The target is a bacterial peroxiredoxin.

Target sequence: METDKKGLSIIFHSGSYDRMYHGFSIVLVALALGREVRCFFTYWALQYLVKGKSVFQLNEEGQIHRKLLEDHMKKGHIQEISEILTQAKAMGAKFYVCTNSMGLLNISRDELVNEVDKSMGLTTFLAETGHDQILFI

Starting minibinder sequence: NLNRGKAIFKGMSPEAQEKLLIFASFLRGQLAIPRDGKFSPEEVEESREEFILVLMEFVKNQSSKPLSDQQKRNVAEWLMSL

The two are predicted to dock like this:
């Protein structure tokens, strides 16, 4: 490993747009820098992966800034999650979904967008990413 | 416009050119966020330089050869024209 192109793993837990968008911004930049990127979607973040569901959700903290974010989105400064998710996949991101979270939310694989590469448990994810830089969002 | 990026980097594979346009579209959105009036000219330039550097690194990673000085200049000029 001559250069530090260490893999990056991002666990997406939050269902809030602001955290999802910034997390995907990190994904795009890391991919552009030549790093391998793996995304593990858990809990409330799964809602953004449901086919045909348009989601713009903000947690309590983010609600204070709803108008600010909507204004920037109208101006094209920031994007809907469905758009940046598609961009991240096209750039080479790997998308994994947590099987326990799917069970908790009663979501099956066929309800999730085609961009999902596979489902797995947390044990498998951590075992496969043991040498990655890991972020929790 | 983004299609001019393809002309600049025509030595790249079609797949790499597509990824270039995707990433450039993301950077364009970020560059459009207003910075004037809140930042010194130096701070504005520094933030723009960051986007140029990451795009140059992307182009470098898609190429089997080092970028020529002209290619580096073309990348910088193209991004700043967005």
């Amino acid at each position: 490993m001559e250069t530090d192109k260490k893999g990056l793993s991002i666990i997406f837990h939050s269902g809030s747009y602001d955290r999802m968008y910034h997390g995907f911004s990190i994904v795009l930049v890391a991919l552009a820098l030549g790093r391998e990127v793996r995304c593990f979607f858990t809990y409330w973040a799964l809602q953004y992966l449901v086919k045909g569901k348009s989601v713009f959700q903000l947690n309590e903290e983010g609600q204070i800034h709803r108008k600010l974010l909507e204004d920037h989105m109208k101006k094209g400064h920031i994007q809907e999650i469905s758009e940046i998710l598609t961009q991240a996949k096209a750039m080479g991101a790997k998308f994994y979904v947590c099987t326990n979270s799917m069970g908790l939310l009663n979501i099956s694989r066929d309800e999730l967008v085609n961009e999902v590469d596979k489902s797995m448990g947390l044990t498998t994810f951590l075992a496969e990413t043991g040498h990655d830089q890991i972020l929790f969002i | 416009n983004l299609n001019r990026g393809k002309a600049i980097f025509k030595g790249m594979s079609p797949e790499a050119q597509e990824k270039l346009l995707i990433f450039a579209s993301f950077l364009r959105g970020q560059l459009a966020i207003p910075r004037d009036g809140k930042f010194s000219p130096e701070e504005v330039e520094e933030s723009r330089e960051e986007f140029i550097l990451v795009l140059m690194e992307f182009v470098k990673n898609q190429s089997s050869k080092p970028l020529s000085d002209q290619q580096k200049r073309n990348v910088a000029e193209w991004l700043m024209s967005l």

All structures and binding effects described here were computed rather than measured.

## Variant 1: p.Lys19His

The p.Lys19His change left the binder's predicted hold on the target looser than that of the starting design. Lys19, in the binder's second helix, had rested against target Met91. With histidine there, the pose was too uncertain to assign contacts. Lysine has a long, flexible hydrocarbon stem that can lie along a methionine, and a shorter, stiffer histidine may have been unable to imitate it. The starting sequence remained the working design.

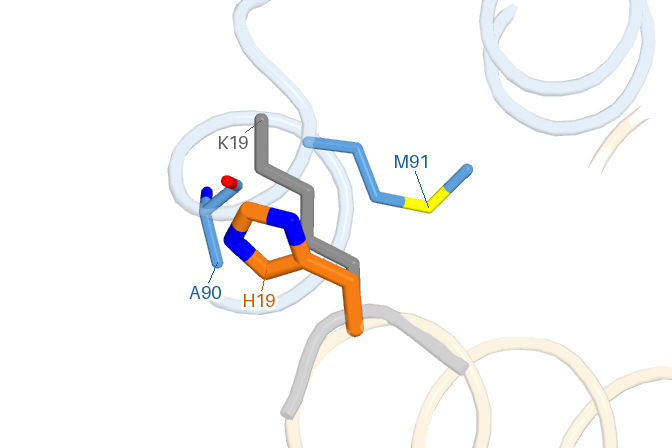
The p.Lys19His change beside target Ala90 and Met91, with the old side chain in gray, the new one in orange and target residues in blue. Dashes in these pictures mark polar contacts in a single prediction; the text goes by what most predictions agree on, which may be fewer bonds.

## Variant 2: p.Pro34Val

For p.Pro34Val, the prediction was an improvement. Pro34, in the binder's second helix, had touched target His77, whereas valine found no consistent partner. Nearby, binder Asp36 gained a salt bridge to target Lys75, and binder Ala32 traded its backbone hydrogen bond to target His77 for a packing contact. Proline restricts backbone geometry, so replacing it plausibly let this stretch settle and bring the opposite charges together. Val34 was carried forward.

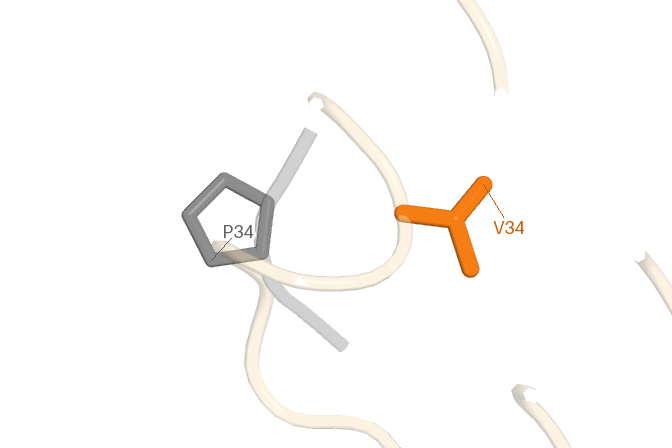
The p.Pro34Val change, with the old binder laid onto the new pose and no target residue near enough to draw.

## Variant 3: p.Ile22Met

The binder was altered by p.Ile22Met, and its modelled grip loosened. In the second helix, Ile22 had sat against target Gln87 and Met91, but methionine kept only Gln87. Binder Lys19 moved from target Met91 to Ala90, hydrogen bonding to its backbone. Binder Phe23 lost target Val29, while binder Ile33 gained target Ile78. The new contacts apparently did not make up for the disturbed packing, and Ile22 stayed.

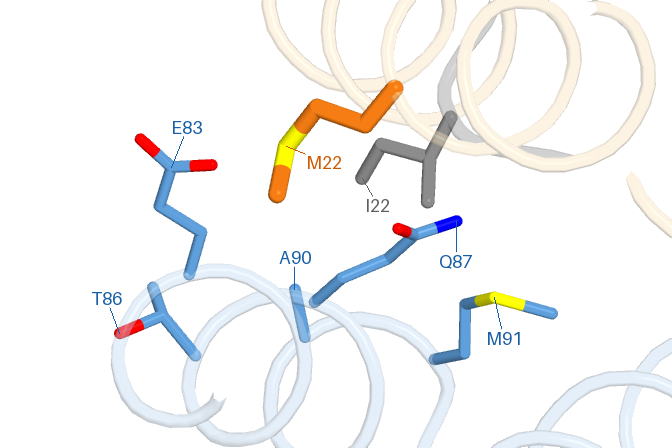
The p.Ile22Met change with target Glu83, Thr86, Gln87, Ala90 and Met91.

## Variant 4: p.Gly29Arg

The p.Gly29Arg variant was predicted to bind better than the working design. Gly29, also in the binder's second helix, had only grazed target His77. Arginine lay against target His77 and Gln79 and hydrogen bonded to Gln79 and Gln87. Binder Phe26 also picked up target Val29, and binder Asp36 replaced Ala32 against target His77.

Arginine has a long reach, and its guanidinium group donates hydrogen bonds that glutamines readily accept. It probably engaged a polar patch that glycine had left unused. Arg29 joined the working design.

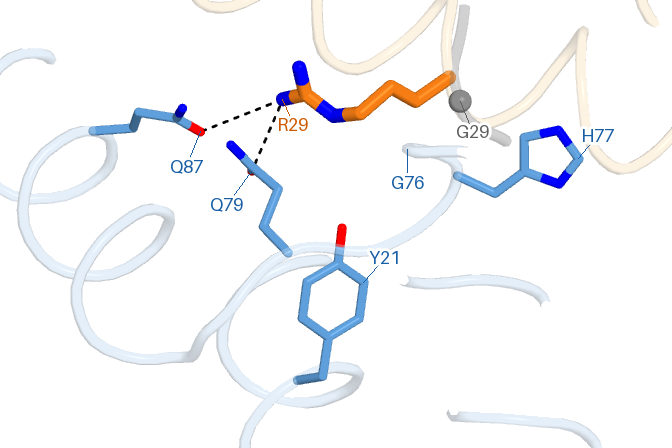
The p.Gly29Arg change with target Tyr21, Gly76, His77, Gln79 and Gln87.

## Variant 5: p.Ile22Lys

The p.Ile22Lys variant brought no real gain or loss in predicted binding. Lysine gave up isoleucine's contact with target Met91 but stayed against Gln87, adding a hydrogen bond to it through the binder backbone. Among other shifts, binder Lys19 lost target Met91, binder Phe23 gained target Leu28, and binder Phe26 exchanged target Val29 for Ile84. These gains and losses may have roughly cancelled. The working design kept Ile22.

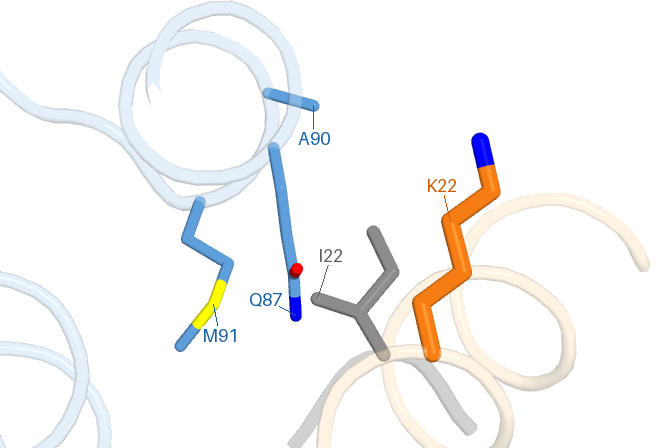
The p.Ile22Lys change with target Gln87, Ala90 and Met91.

## Variant 6: p.Phe23His

With p.Phe23His on the binder, computed binding went down. Phe23 had projected from the second helix onto target Val29, Ala32 and Met91. Histidine touched all of these and Leu28 too, so lost contacts did not explain the result. All those partners are nonpolar, and the likely cost was burying polar ring nitrogens with nothing suitable to hydrogen bond to. Phe23 was retained.

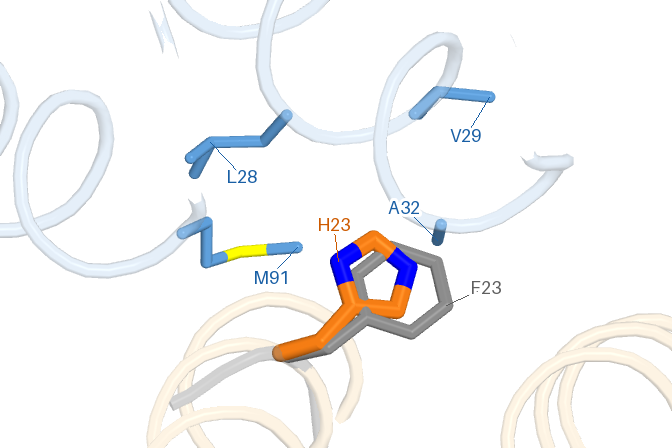
The p.Phe23His change among target Leu28, Val29, Ala32 and Met91.

## Variant 7: p.Phe26Ala

The p.Phe26Ala change left the predicted hold looser than the working design's. Binder Phe26, a helical turn beyond Phe23, had covered target Ser25, Leu28 and Val29, while alanine only brushed Leu28. No other contacts changed, so the simplest reading was that a methyl group could not cover the surface that the aromatic ring had buried. Phe26 stayed.

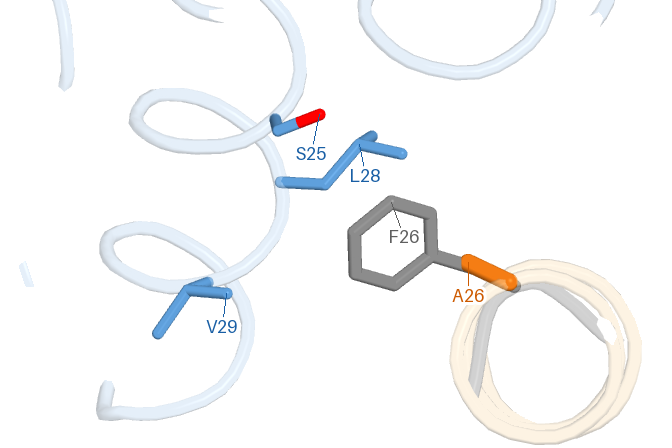
The p.Phe26Ala change with target Ser25, Leu28 and Val29.

## Variant 8: p.Phe58His

For p.Phe58His, the computed result was a large improvement. Phe58, in the binder's third helix, had contacted target Ala32 and Met91, and histidine kept only Ala32. Binder Phe23 gained target Leu28 and binder Val54 gained target Leu33, although binder Phe26 lost target Val29.

The smaller ring may have let its neighbors seat better, though the contacts alone did not account for so large a gain. His58 was carried forward with Arg29 and Val34.

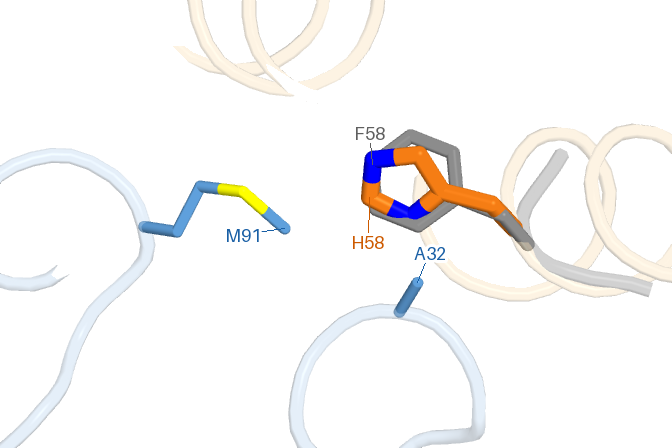
The p.Phe58His change beside target Ala32 and Met91.

## Variant 9: p.Phe23Glu

Altering the binder by p.Phe23Glu greatly loosened its modelled grip. Glutamate still reached target Leu28, Ala32 and Met91, but not Val29. Binder Arg29 lost its hydrogen bonds to target Gln79 and Gln87 and turned to the backbone of Gly76, while binder Val54 came off target Leu33. Stripping water from a carboxylate is costly, and this greasy patch presumably offered nothing in return. The working design kept Phe23.

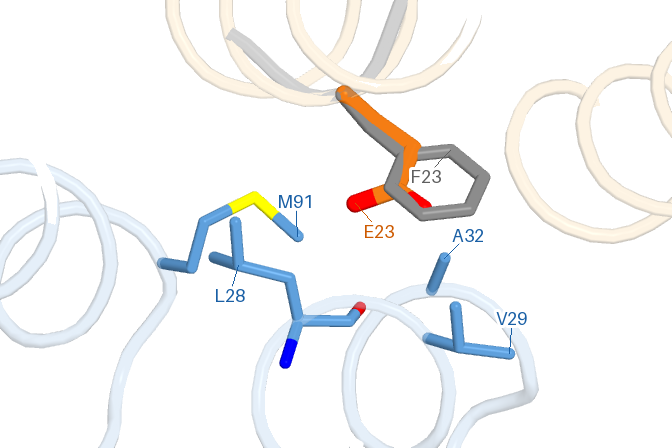
The p.Phe23Glu change among target Leu28, Val29, Ala32 and Met91.

## Variant 10: p.Lys19Ile

The p.Lys19Ile variant was one to drop, with far worse predicted binding. Isoleucine touched target Met91 as lysine had, but elsewhere binder Phe23 lost target Leu28, binder Val54 lost target Leu33, and binder Arg29 lost its hydrogen bond to target Gln87. Hydrophobic contact with Met91 was apparently not enough. Lysine's length, flexibility or charge may have helped the whole helix sit well.

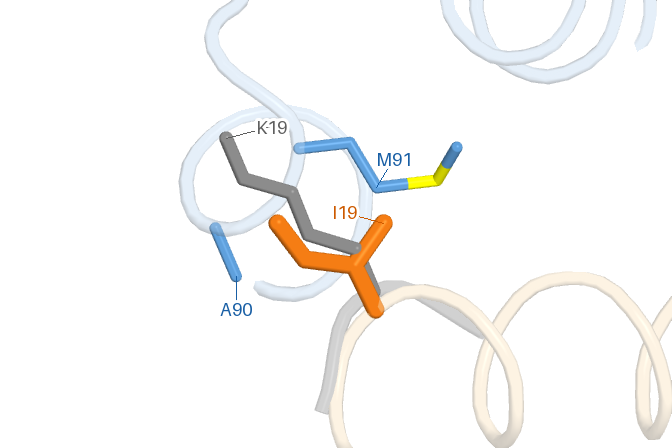
The p.Lys19Ile change beside target Ala90 and Met91.

## Variant 11: p.Arg29Gly

The p.Arg29Gly reversion left the predicted hold far looser. Arginine's hydrogen bonds to target Gln79 and Gln87 disappeared, and glycine made only glancing contact with target His77. Binder Asp36 and Val54 also lost their packing against target His77 and Leu33, respectively. New contacts, including a hydrogen bond from binder Gln30 to target Tyr21, did not compensate. This supported the idea that arginine's reach into the polar patch mattered with His58 present too, and Arg29 stayed.

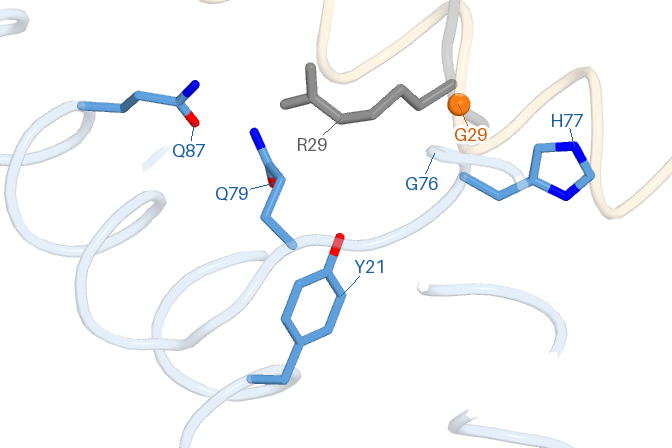
The p.Arg29Gly change with target Tyr21, Gly76, His77, Gln79 and Gln87.

## Variant 12: p.Lys19Ala

For p.Lys19Ala, the prediction was a large setback. Alanine scarcely reached target Met91, where lysine had rested. As with isoleucine, binder Arg29 lost its hydrogen bond to target Gln87 and binder Val54 left target Leu33. Histidine, isoleucine and alanine all lack lysine's long chain and dependable positive charge, so either feature could have been responsible. Lys19 was retained.

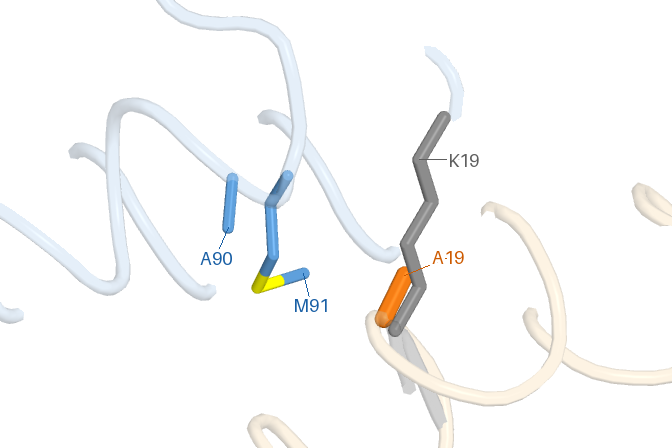
The p.Lys19Ala change beside target Ala90 and Met91.

## Variant 13: p.Ile22Tyr

The binder was altered by p.Ile22Tyr, and its computed grip loosened sharply. Tyrosine kept isoleucine's contact with target Gln87 but lay against Ala90 instead of Met91. Binder Arg29 exchanged its hydrogen bonds to target Gln79 and Gln87 for bonding to the Gly76 backbone, and binder Val54 lost target Leu33.

Leaving Met91 could not be the whole explanation, since lysine here had done so without penalty in an earlier working design. The bulky ring may have nudged the helix enough to disturb binder Arg29. Ile22 stayed.

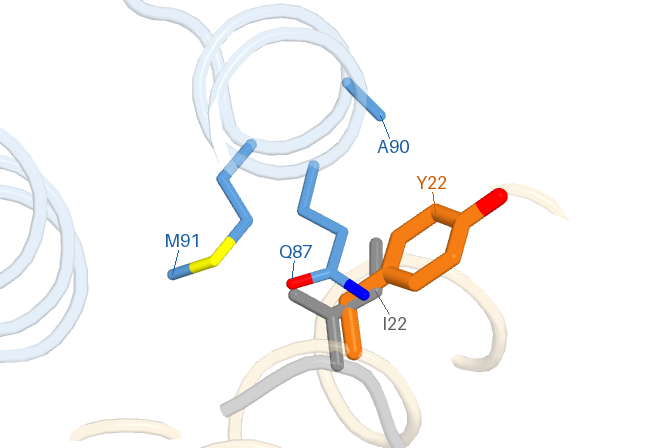
The p.Ile22Tyr change with target Gln87, Ala90 and Met91.

## Variant 14: p.His58Asp

The p.His58Asp variant was predicted to bind far worse. Aspartate preserved the contact with target Ala32, and the only loss was the hydrogen bond from binder Arg29 to target Gln87. A negative charge was probably poorly tolerated beside nonpolar Ala32, and aspartate also lacks a ring's packing surface. Being smaller and more polar than phenylalanine thus seemed insufficient, and His58 was kept.

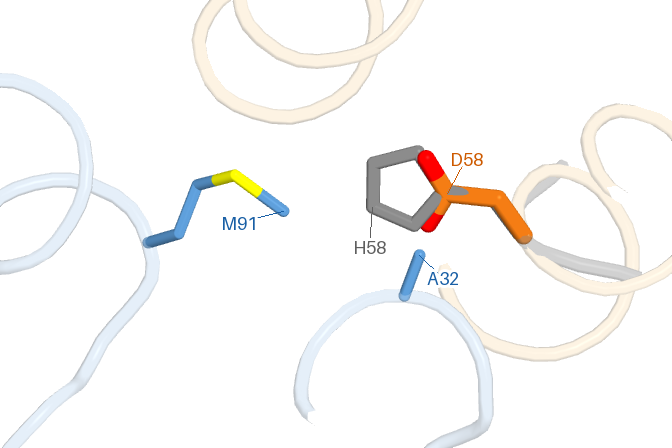
The p.His58Asp change beside target Ala32 and Met91.

## Variant 15: p.Glu57Leu

The p.Glu57Leu variant was dropped, its modelled binding being much weaker. Glu57, in the binder's third helix, had formed a salt bridge with target Lys5 while leaning on target Leu33. Leucine kept the packing but could not pair with the charge. Binder Asn61 also lost its hydrogen bond to the backbone of target Ala32, and binder Phe23 and Val54 lost target Leu28 and Leu33, respectively. The salt bridge may have anchored this side of the interface.

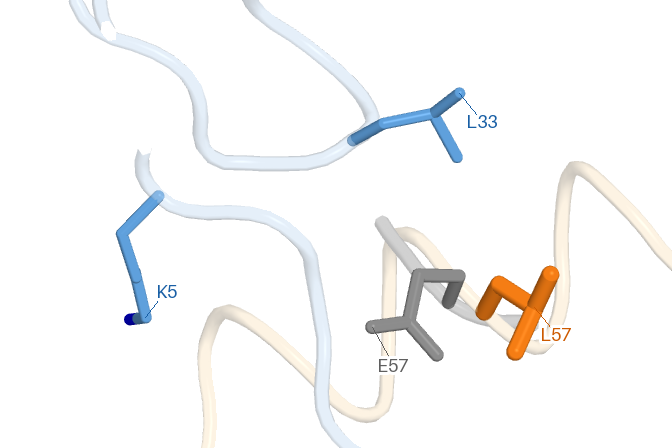
The p.Glu57Leu change with target Lys5 and Leu33.

## Variant 16: p.Glu18Asp

With p.Glu18Asp on the binder, predicted binding fell steeply. Glu18, in the second helix, had only skimmed target Ala90, and aspartate made no lasting contact. Elsewhere, binder Phe26 gained target Val29 and nothing was lost, so the contacts did not explain the drop. Aspartate's weaker tendency to form helices was one possible cause. Glu18 stayed.

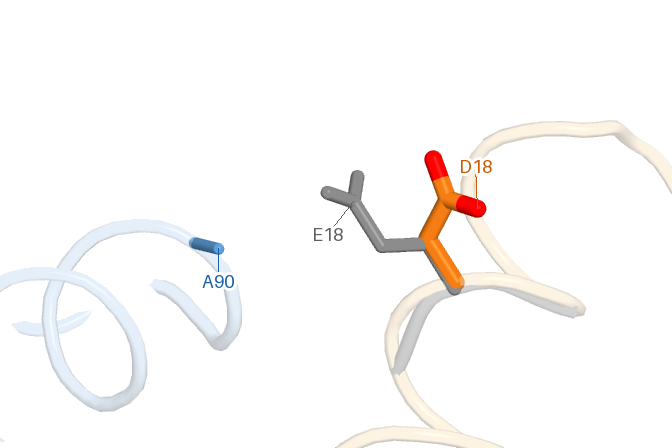
The p.Glu18Asp change near target Ala90.

## The final design and what the target favors

The best design combined p.Gly29Arg, p.Pro34Val and p.Phe58His. It was predicted to bind far better than the starting design, with a confidently modelled interface.

Final sequence: NLNRGKAIFKGMSPEAQEKLLIFASFLRRQLAIVRDGKFSPEEVEESREEFILVLMEHVKNQSSKPLSDQQKRNVAEWLMSL

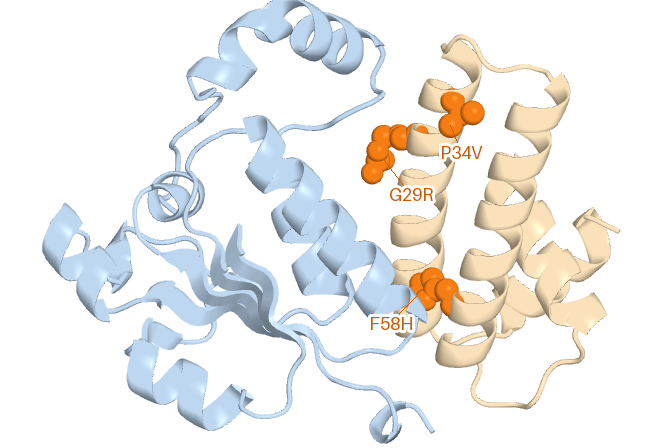
The whole final complex, with the target in pale blue, the binder in pale orange and the side chains that differ from the start as orange spheres.

The predictions favored large nonpolar side chains at the center of the interface, with binder Phe23 and Phe26 covering target Ser25, Leu28, Val29, Ala32 and Met91. Beside them, binder position 19 did best with lysine against target Met91, and position 22 accepted isoleucine or lysine against target Gln87. At binder position 58, facing target Ala32, histidine's modest ring did better than either phenylalanine or aspartate.

Around that center, the predictions favored matched polar partners: binder Arg29 reaching target Gln79 and Gln87, and binder Glu57 pairing with target Lys5. Valine was preferred to proline at binder position 34, perhaps because it let Asp36 pair with target Lys75.

On the binder, the predictions argued against polar or charged residues at 23, truncation at 26 or 29, shorter replacements for Lys19, methionine or tyrosine at 22, and removing the charge at 57. They also favored keeping Glu18, where even aspartate was costly despite how little of the target that position touched.